A binder for this site on a DUF3850 domain-containing protein from Paenibacillus faces a mixed chemical problem. Aromatic and aliphatic side chains lie among charged groups and backbone edges, so covering the greasy surface also means accommodating polar atoms that would otherwise bond to water.

Target sequence: MTLTREGEHHVKIFPHYYEDVRSGIKKFEIRKDDRDYRVGDELYLNEFDPELNDTTGRYLSTRIIYLVGDPQYCKKGYVVLGIDEVQEHIG

Starting minibinder, 80 residues: QKALKKLSKKEKAKHKKAIKKIAEQLLNNIESFKKAGLDGVFFSADNPGSYKEQLEVLKNFVAKALGEEALKEVDKILKQ

Modelled complex:
Amino acid sequence: MTLTREGEHHVKIFPHYYEDVRSGIKKFEIRKDDRDYRVGDELYLNEFDPELNDTTGRYLSTRIIYLVGDPQYCKKGYVVLGIDEVQEHIG
Amino acid sequence: QKALKKLSKKEKAKHKKAIKKIAEQLLNNIESFKKAGLDGVFFSADNPGSYKEQLEVLKNFVAKALGEEALKEVDKILKQ
Repeated sequence: MTLTREGEHHVKIFPHYYEDVRSGIKKFEIRKDDRDYRVGDELYLNEFDPELNDTTGRYLSTRIIYLVGDPQYCKKGYVVLGIDEVQEHIG
Repeated sequence: QKALKKLSKKEKAKHKKAIKKIAEQLLNNIESFKKAGLDGVFFSADNPGSYKEQLEVLKNFVAKALGEEALKEVDKILKQ
């Protein structure tokens, strides 16, 4: 786990999940707790197509508005991120 | 932000309310999550766990935040 915080996080997301976040149906992300996620950070979701084994060139910028990593609620090693302020970027 | 230790009563209430809101969003989106998991059996080692791992996290979160009755709703959707 890195202790350095950058305020921005860049992760991959499969196309089906990408579309759900883009459309507003999915307002959360379940992620391994492998970096220092914090409320207020930006979360960039880069669409990654496993059939292409590459990113597609479109991505979503989001804002983490909730973060729950409390072992009372989350399995160890995972966090649930509430996300909002979703904007799509192509290219 | 994982720990409730050292939070005031007002801060604990806000935290619990936010957790319930997130859990409700998870529950409302479970059918879409199910479909995505059935279609996407591989994942990047960067971050998302397998579908099974993510499902376990989701179910545990829903059960603890909203109660076991909400988990029954998740199970009904997954069984369809």

Every structure here, and every gain, loss or tie, is computed rather than measured. Each trial makes substitutions in the current lead, the best binder so far.

Trial 1 changes Asp46 to Phe and Glu53 to Tyr. Loop residue Asp46 grazes target Lys12, Asp34 and Arg35, while Glu53, in helix 2, hydrogen-bonds to and lies against target Tyr78. Is the variant worse at binding than the current lead?

Prediction: Yes, it is worse. Its placement is uncertain, but losing two carboxylates near basic target residues may be costly.

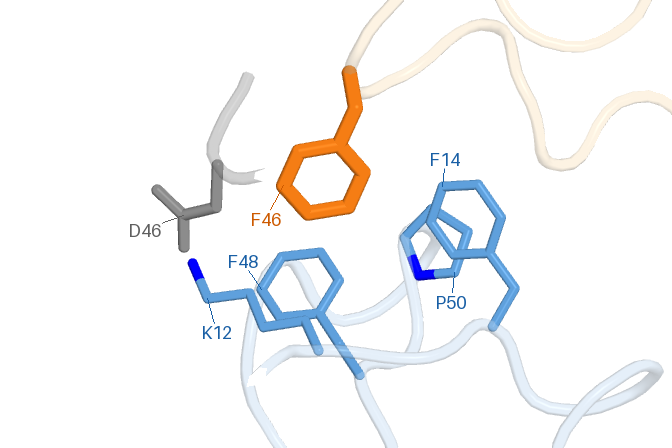
Asp46 to Phe, overlaid on the earlier pose, with the old side chain gray, the new one orange, and target Lys12, Phe14 and Phe48 blue. In every panel, a dashed line is a polar contact in that particular model; a bond that most other predictions lack is treated as absent in the text.

Trial 2 changes Gln1 to Pro at the binder's tip, which has no steady target contact. What happens to binding?

Prediction: It is roughly unchanged. Proline also stays clear of the target. Binder His15 gains packing and a hydrogen bond with target Tyr66, without evident benefit.

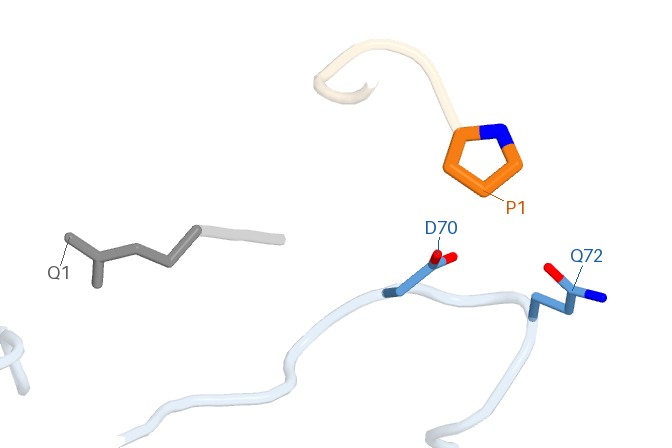
Gln1 to Pro, overlaid on the new pose, with target Asp70 and Gln72.

Trial 3 changes Gly37 to Met, Ser44 to Trp and Glu53 to Trp. The first two, in the loop, brush target Tyr17 and Lys12 respectively; Glu53 bonds to target Tyr78. Would this variant improve on the current lead?

Prediction: No, a setback. No reliable pose emerges. Added bulk, reduced loop flexibility or loss of the glutamate could each contribute.

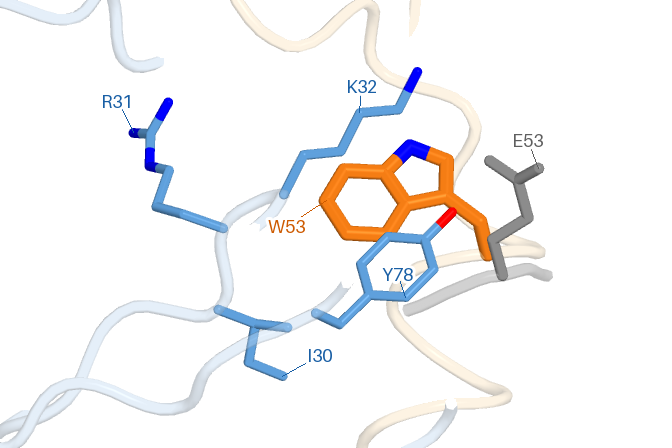
Glu53 to Trp, with target Ile30, Arg31, Lys32 and Tyr78.

Trial 4 changes Glu53 to Thr and Asn60 to Trp. These helix 2 residues hydrogen-bond to target Tyr78 and the backbone of target Tyr73, respectively. What is the consequence for binding?

Prediction: Decline. The new contacts are unresolved. Threonine may be too short to reach as glutamate does, and tryptophan is a poor mimic of a small amide.

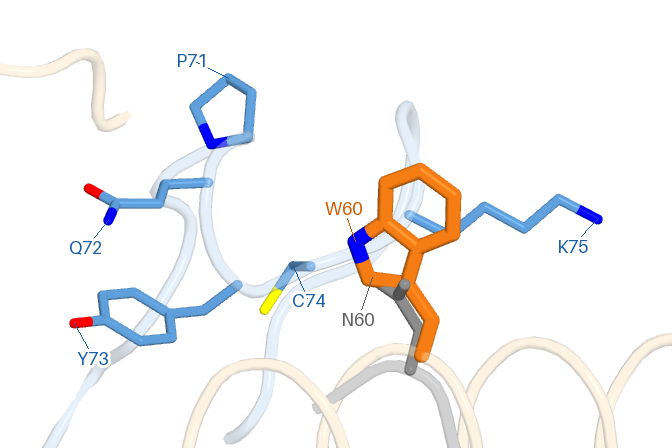
Asn60 to Trp, with target Gln72, Tyr73 and Lys75.

Trial 5 changes Ala36 to Lys and Phe42 to Tyr. Ala36, in helix 1, rests on target His16 and Tyr17; loop residue Phe42 skims target Phe14. Does the variant gain or lose affinity?

Prediction: Neither. Its pose is uncertain, so contacts cannot explain the tie.

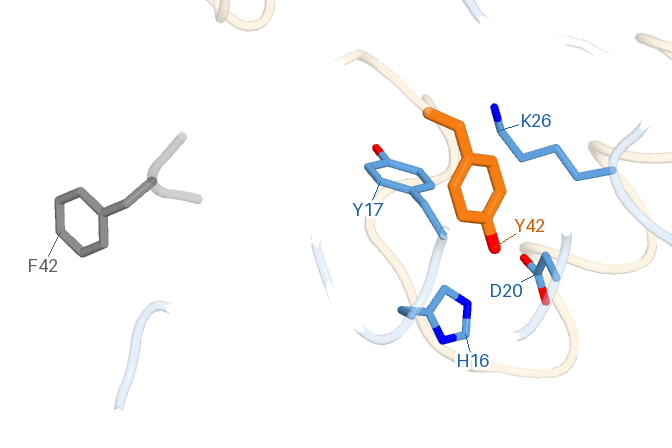
Phe42 to Tyr, overlaid on the earlier pose, with target His16, Tyr17 and Asp20.

Trial 6 changes Lys2 to Asn, near the amino terminus and off the interface. Is this an improvement on the current lead?

Prediction: No, roughly equal. Asn2 finds no lasting partner either. Binder His15 settles against target Tyr66, while binder Phe61 loses its backbone hydrogen bond with target Tyr73.

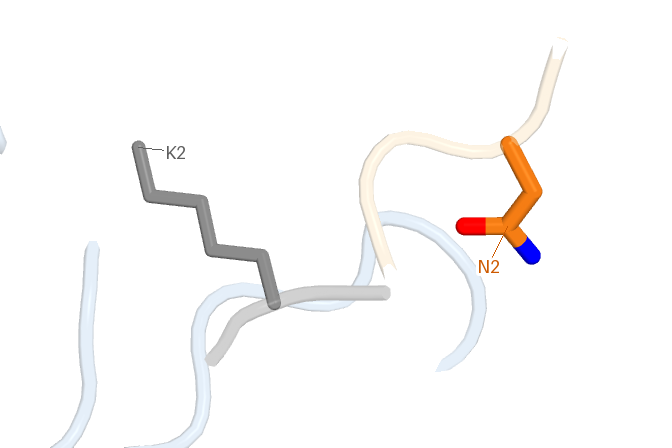
Lys2 to Asn, overlaid on the new pose, with no target residue near enough to draw.

Trial 7 changes Ile19 to Phe, Ile22 to Asp and Glu53 to Met. In helix 1, Ile19 touches target Val68 and Tyr73, and Ile22 touches target Tyr66; Glu53 bonds to target Tyr78. Does the variant bind less well?

Prediction: Yes, it is worse. It cannot be placed reliably. Burying aspartate where isoleucine met an aromatic ring is a plausible penalty, though the other substitutions may share the blame.

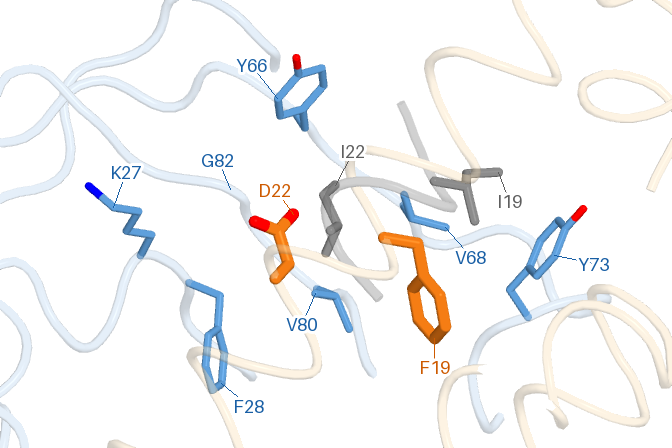
Ile22 to Asp and Ile19 to Phe, overlaid on the earlier pose, with target Phe28, Tyr66, Val68 and Tyr73.

Trial 8 changes Asp39 to Val, at a loop position with no persistent target contact. What does this do to binding?

Prediction: Very little. The binding geometry is uncertain, and the starting design remains the current lead.

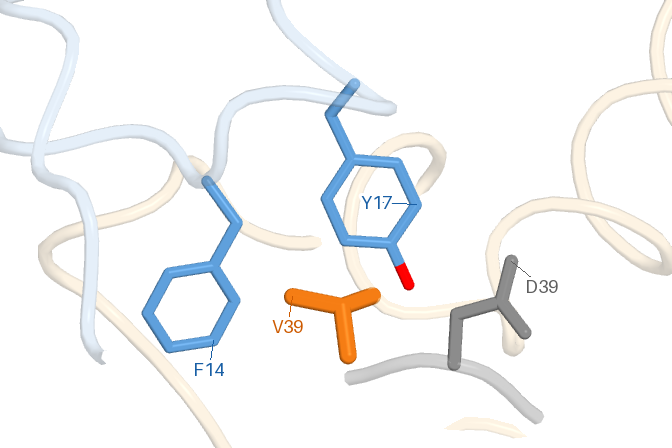
Asp39 to Val, overlaid on the earlier pose, with target Phe14 and Tyr17.

Trial 9 changes Gln25 to Ser and Asn29 to Glu in helix 1. Gln25 leans on target Lys27. Asn29 touches target Phe28 and hydrogen-bonds to the backbone of target Ile25 and Lys26. Would adopting this variant help?

Prediction: Yes, an improvement, and both substitutions carry forward. Ser25 meets target Phe28, and Glu29 lies against target Asp20, Lys26 and Phe28, despite sharing the aspartate's charge. Binder Ala45 gains contact with target Ile13 and binder Asp46 bonds to the backbone of target Lys12, while binder Val57 leaves target Ile30. The binder may seat better overall, but neither substitution can be credited alone.

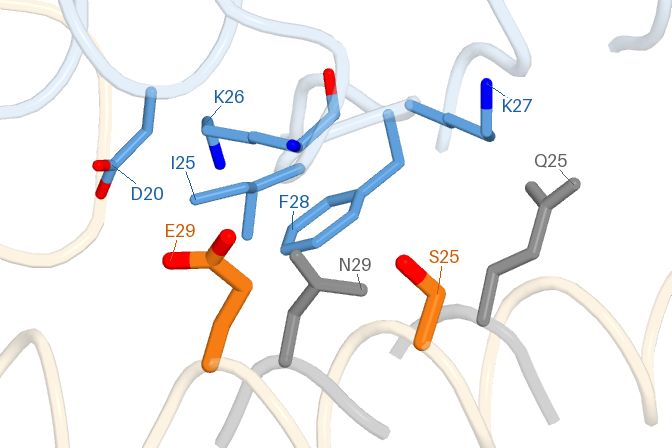
Asn29 to Glu and Gln25 to Ser, with target Asp20, Lys26, Lys27 and Phe28.

Trial 10 changes Ser25 to Pro, Ala36 to Leu and Leu38 to Phe. Ser25 touches target Phe28, while Ala36 and loop residue Leu38 touch target His16. How would you sum up the effect on binding?

Prediction: A steep decline. There is no dependable pose. Proline is a natural suspect because it cannot donate the backbone hydrogen bond that a helix needs.

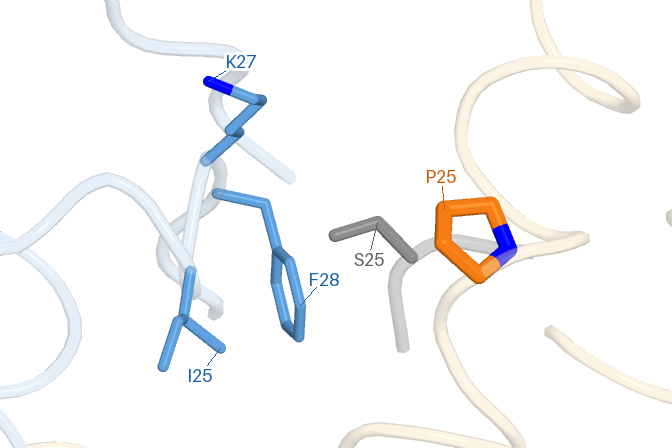
Ser25 to Pro, with target Ile25, Lys27 and Phe28.

Trial 11 changes Glu29 to Arg, Asp46 to Tyr and Glu53 to Lys. Glu29 contacts target Asp20, Lys26 and Phe28. Asp46 engages target Val11 and Lys12 and forms a salt bridge with target Arg31; Glu53 bonds to target Tyr78. Is affinity lost or gained?

Prediction: Much is lost. The contacts cannot be assigned, but trading acids for mostly basic residues probably suits this lysine-rich surface poorly.

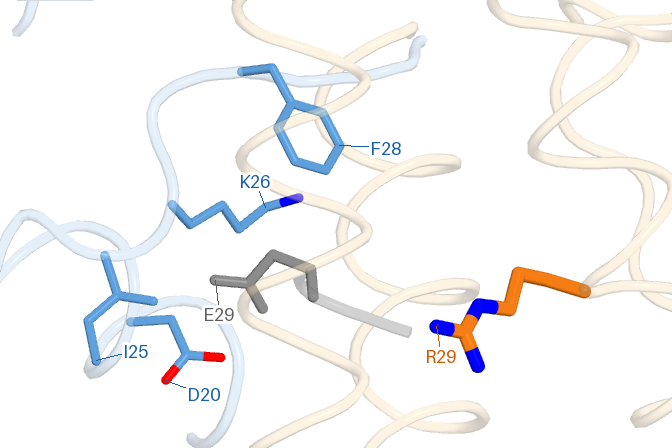
Glu29 to Arg, overlaid on the earlier pose, with target Asp20, Lys26 and Phe28.

Trial 12 changes Phe33 to Met, Leu38 to Phe and Asp46 to Glu. Phe33, in helix 1, touches target Tyr17, Leu38 touches target His16, and Asp46 pairs with target Arg31. Does this better the current lead?

Prediction: No, they are about equal. Met33 covers target His16 and Tyr17, while Phe38 disengages. Glu46 keeps the aspartate's contacts and adds a salt bridge to target Arg35. Binder Val41 and Glu53 lose hydrogen bonds to target Tyr17 and Tyr78, respectively, so gains and losses may cancel.

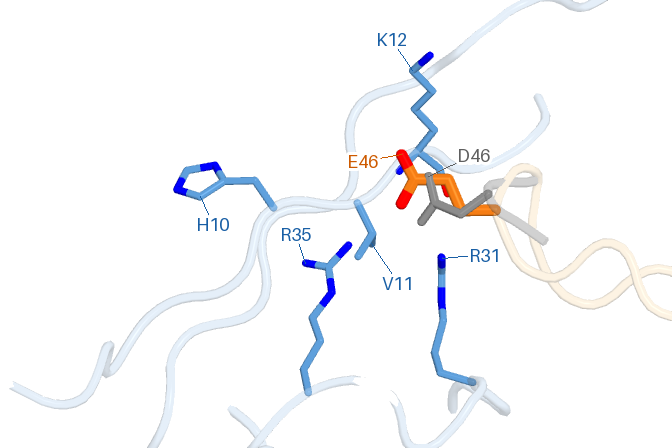
Asp46 to Glu, with target Lys12, Arg31 and Arg35.

Trial 13 changes Leu26 to Ile, Glu29 to Asn and Asn60 to Asp. Leu26, in helix 1, touches target Phe28 and Ile30, and Glu29 sits beside target Asp20. Asn60 bonds to the backbone of target Tyr73 and touches target Lys75. Is binding worse?

Prediction: No, it is equivalent. Ile26 retains only target Phe28, Asn29 bonds to the backbone of target Ile25, and Asp60 makes only glancing contact. The tie suggests that glutamate is not essential at binder position 29.

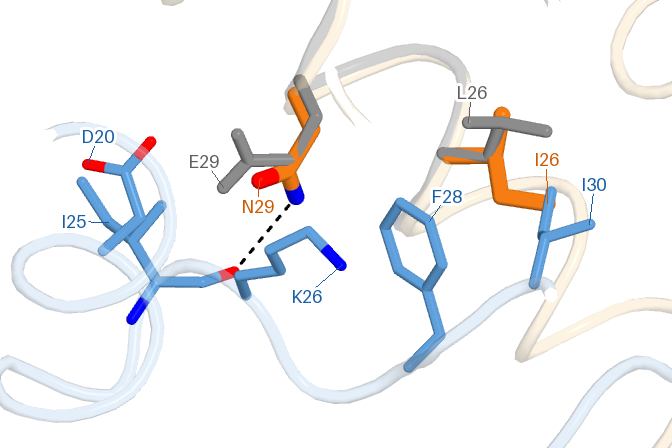
Glu29 to Asn and Leu26 to Ile, with target Asp20, Ile25, Phe28 and Ile30.

Trial 14 changes Leu38 to Ala, Phe43 to Ile and Ala65 to Gln. In the loop, Leu38 meets target His16 and Phe43 covers target Ile30 and Tyr78. Ala65, in helix 2, grazes target Tyr73. How does binding respond?

Prediction: It gets much weaker. The pose is unresolved, but shrinking two hydrophobic loop residues could leave the interface poorly filled.

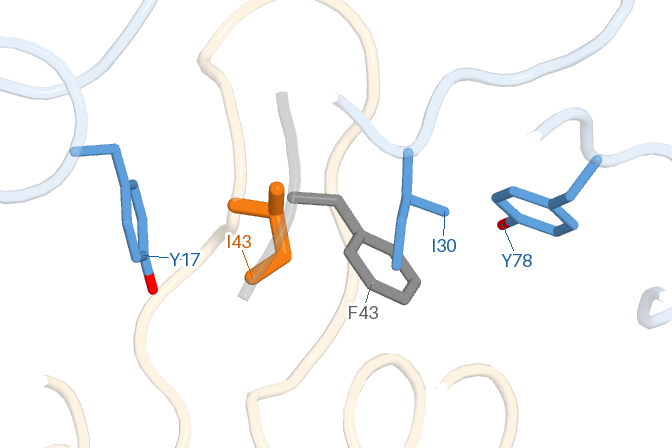
Phe43 to Ile, with target Tyr17, Ile30 and Tyr78.

Trial 15 changes Ser32 to Asn, Ala45 to Glu and Lys64 to Leu. Ser32, in helix 1, hydrogen-bonds to target His16 and Asp20. Loop residue Ala45 nestles among target Lys12, Ile13, Phe14 and Phe48, and Lys64, in helix 2, lies along target Gln72 and Tyr73. Would switching to this variant help?

Prediction: No, a setback. With no trustworthy pose, one guess is that glutamate is too large and charged for alanine's niche; disturbing the serine's bonds could also matter.

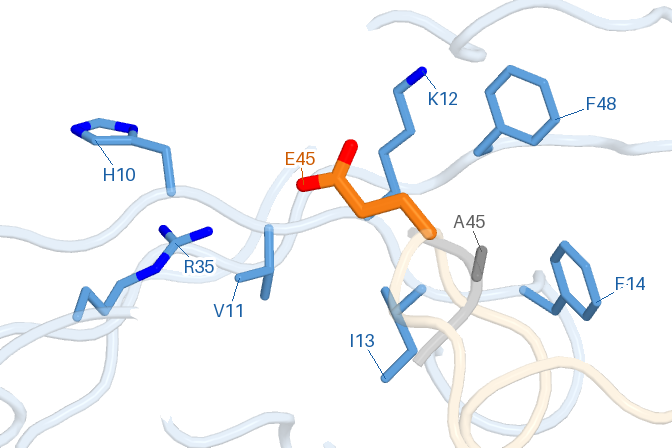
Ala45 to Glu, with target Lys12, Ile13, Phe14 and Phe48.

Trial 16 changes Leu26 to Ala, where the leucine presses against target Phe28 and Ile30. In brief, what is the consequence for binding?

Prediction: A large improvement, making this the current lead. Ala26 still touches target Phe28. Binder Ile22 now reaches target Tyr66 and Gly82, and binder Leu58 reaches target Ile30, although binder Asn60 loses its bond to target Tyr73. The small, helix-friendly side chain probably lets its neighbors settle closer than leucine or isoleucine allows.

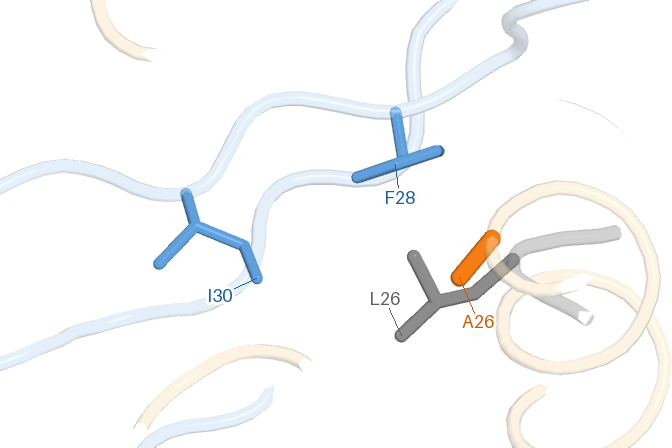
Leu26 to Ala, with target Phe28 and Ile30.

Trial 17 changes Ile19 to Val, Gly49 to Pro and Tyr51 to Phe. Ile19 touches target Val68 and Tyr73; neither Gly49, in the loop, nor Tyr51, in helix 2, has a steady target partner. Does affinity rise or fall?

Prediction: It rises, and all three substitutions are kept. Val19 preserves the old contacts, Pro49 meets target Lys32 and Tyr78, and Phe51 meets target Phe14. Binder His15 bonds to target Asp70, and the backbone of binder Phe43 replaces binder Ser44 in bonding to target Arg31. Binder Ala45 leaves target Phe14 and Phe48. A stiffer loop and new nonpolar packing may both contribute.

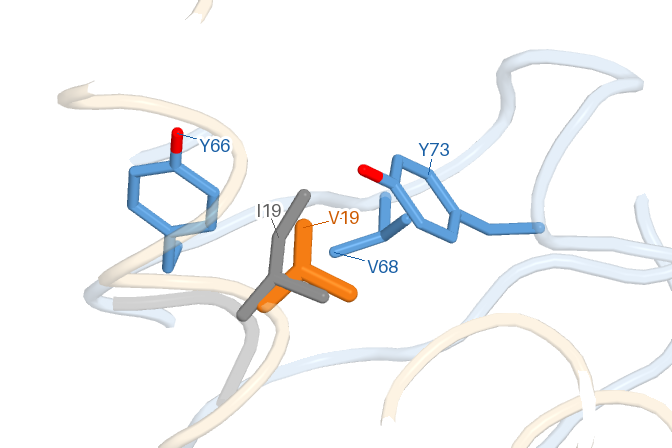
Ile19 to Val, with target Tyr66, Val68 and Tyr73.

Trial 18 changes Glu29 to Arg, Phe42 to Leu and Glu53 to Asp. Glu29 contacts target Tyr17, Asp20, Lys26 and Phe28. Phe42 now covers target Ile30 and Tyr78, and Glu53 bonds to that same tyrosine. Is the variant an improvement?

Prediction: No, a large step backward. Arg29 forms a salt bridge with target Asp20 and touches target Ile25, but Leu42 and Asp53 lose steady contact. Binder Ser25 loses its bonds to the target backbone, and binder Ser32 its bond to target Asp20. The new charge pair apparently cannot repay these losses.

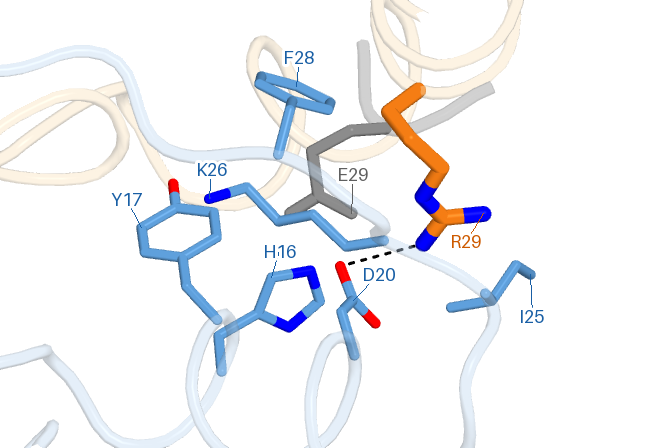
Glu29 to Arg, with target Tyr17, Asp20, Ile25 and Phe28.

Trial 19 changes Lys2 to Ile, where the lysine has no regular target contact. Is the variant a poorer binder than the current lead?

Prediction: No, it is equivalent. Ile2 also stays off the interface, which probably explains the tie, although binder Val41 loses contact with target Tyr17.

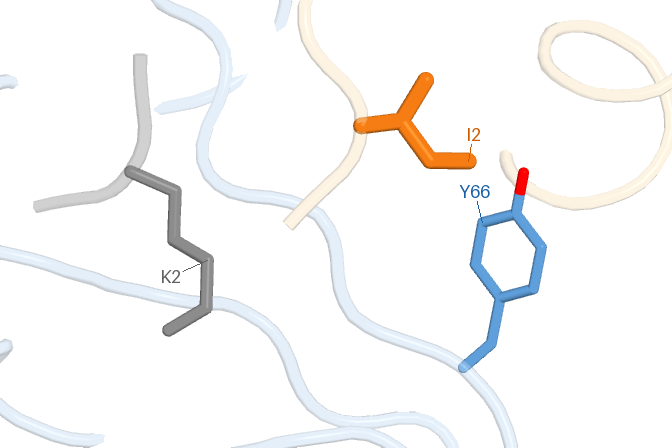
Lys2 to Ile, overlaid on the new pose, with target Tyr66.

The best design overall comes from trial 17 and is predicted to bind far better than the start, with a confidently modelled interface. It carries Ile19 to Val, Gln25 to Ser, Leu26 to Ala, Asn29 to Glu, Gly49 to Pro and Tyr51 to Phe.

Final sequence: QKALKKLSKKEKAKHKKAVKKIAESALNEIESFKKAGLDGVFFSADNPPSFKEQLEVLKNFVAKALGEEALKEVDKILKQ

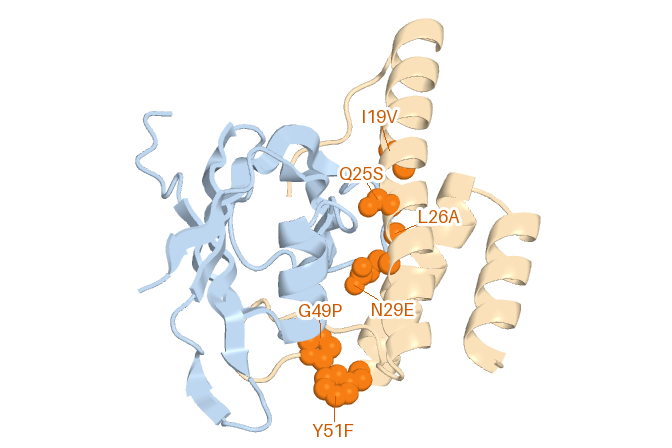
The final complex, with the target pale blue, the binder pale orange and the side chains that differ from the start as orange spheres.

The predictions favor a binder whose first helix fits closely against target Phe28, Tyr66 and Val68. That means aliphatic side chains at binder positions 19 and 22 and a small one at 26, where alanine gives the only gain traced to a single substitution. Binder Ser25 and Ser32 supply short hydrogen-bonding groups, the former for the target backbone and the latter for target His16 and Asp20.

In the loop and second helix, the favored design uses aromatic Phe42, Phe43 and Phe51, along with Pro49, to cover target Phe14, Ile30 and Tyr78. Binder Leu58 and Phe61 extend the nonpolar surface, though neither is tested. Binder Glu53 appears worth keeping for its bond to target Tyr78: every variant replacing it fares worse, although always with other substitutions present. An acid at binder position 46 also seems suitable.

With the same caution about combined substitutions, the predictions discourage proline within helix 1, charge at binder positions 22 and 45, arginine at 29, and aliphatic replacements for the loop phenylalanines. Changes at the binder's amino terminus make little predicted difference.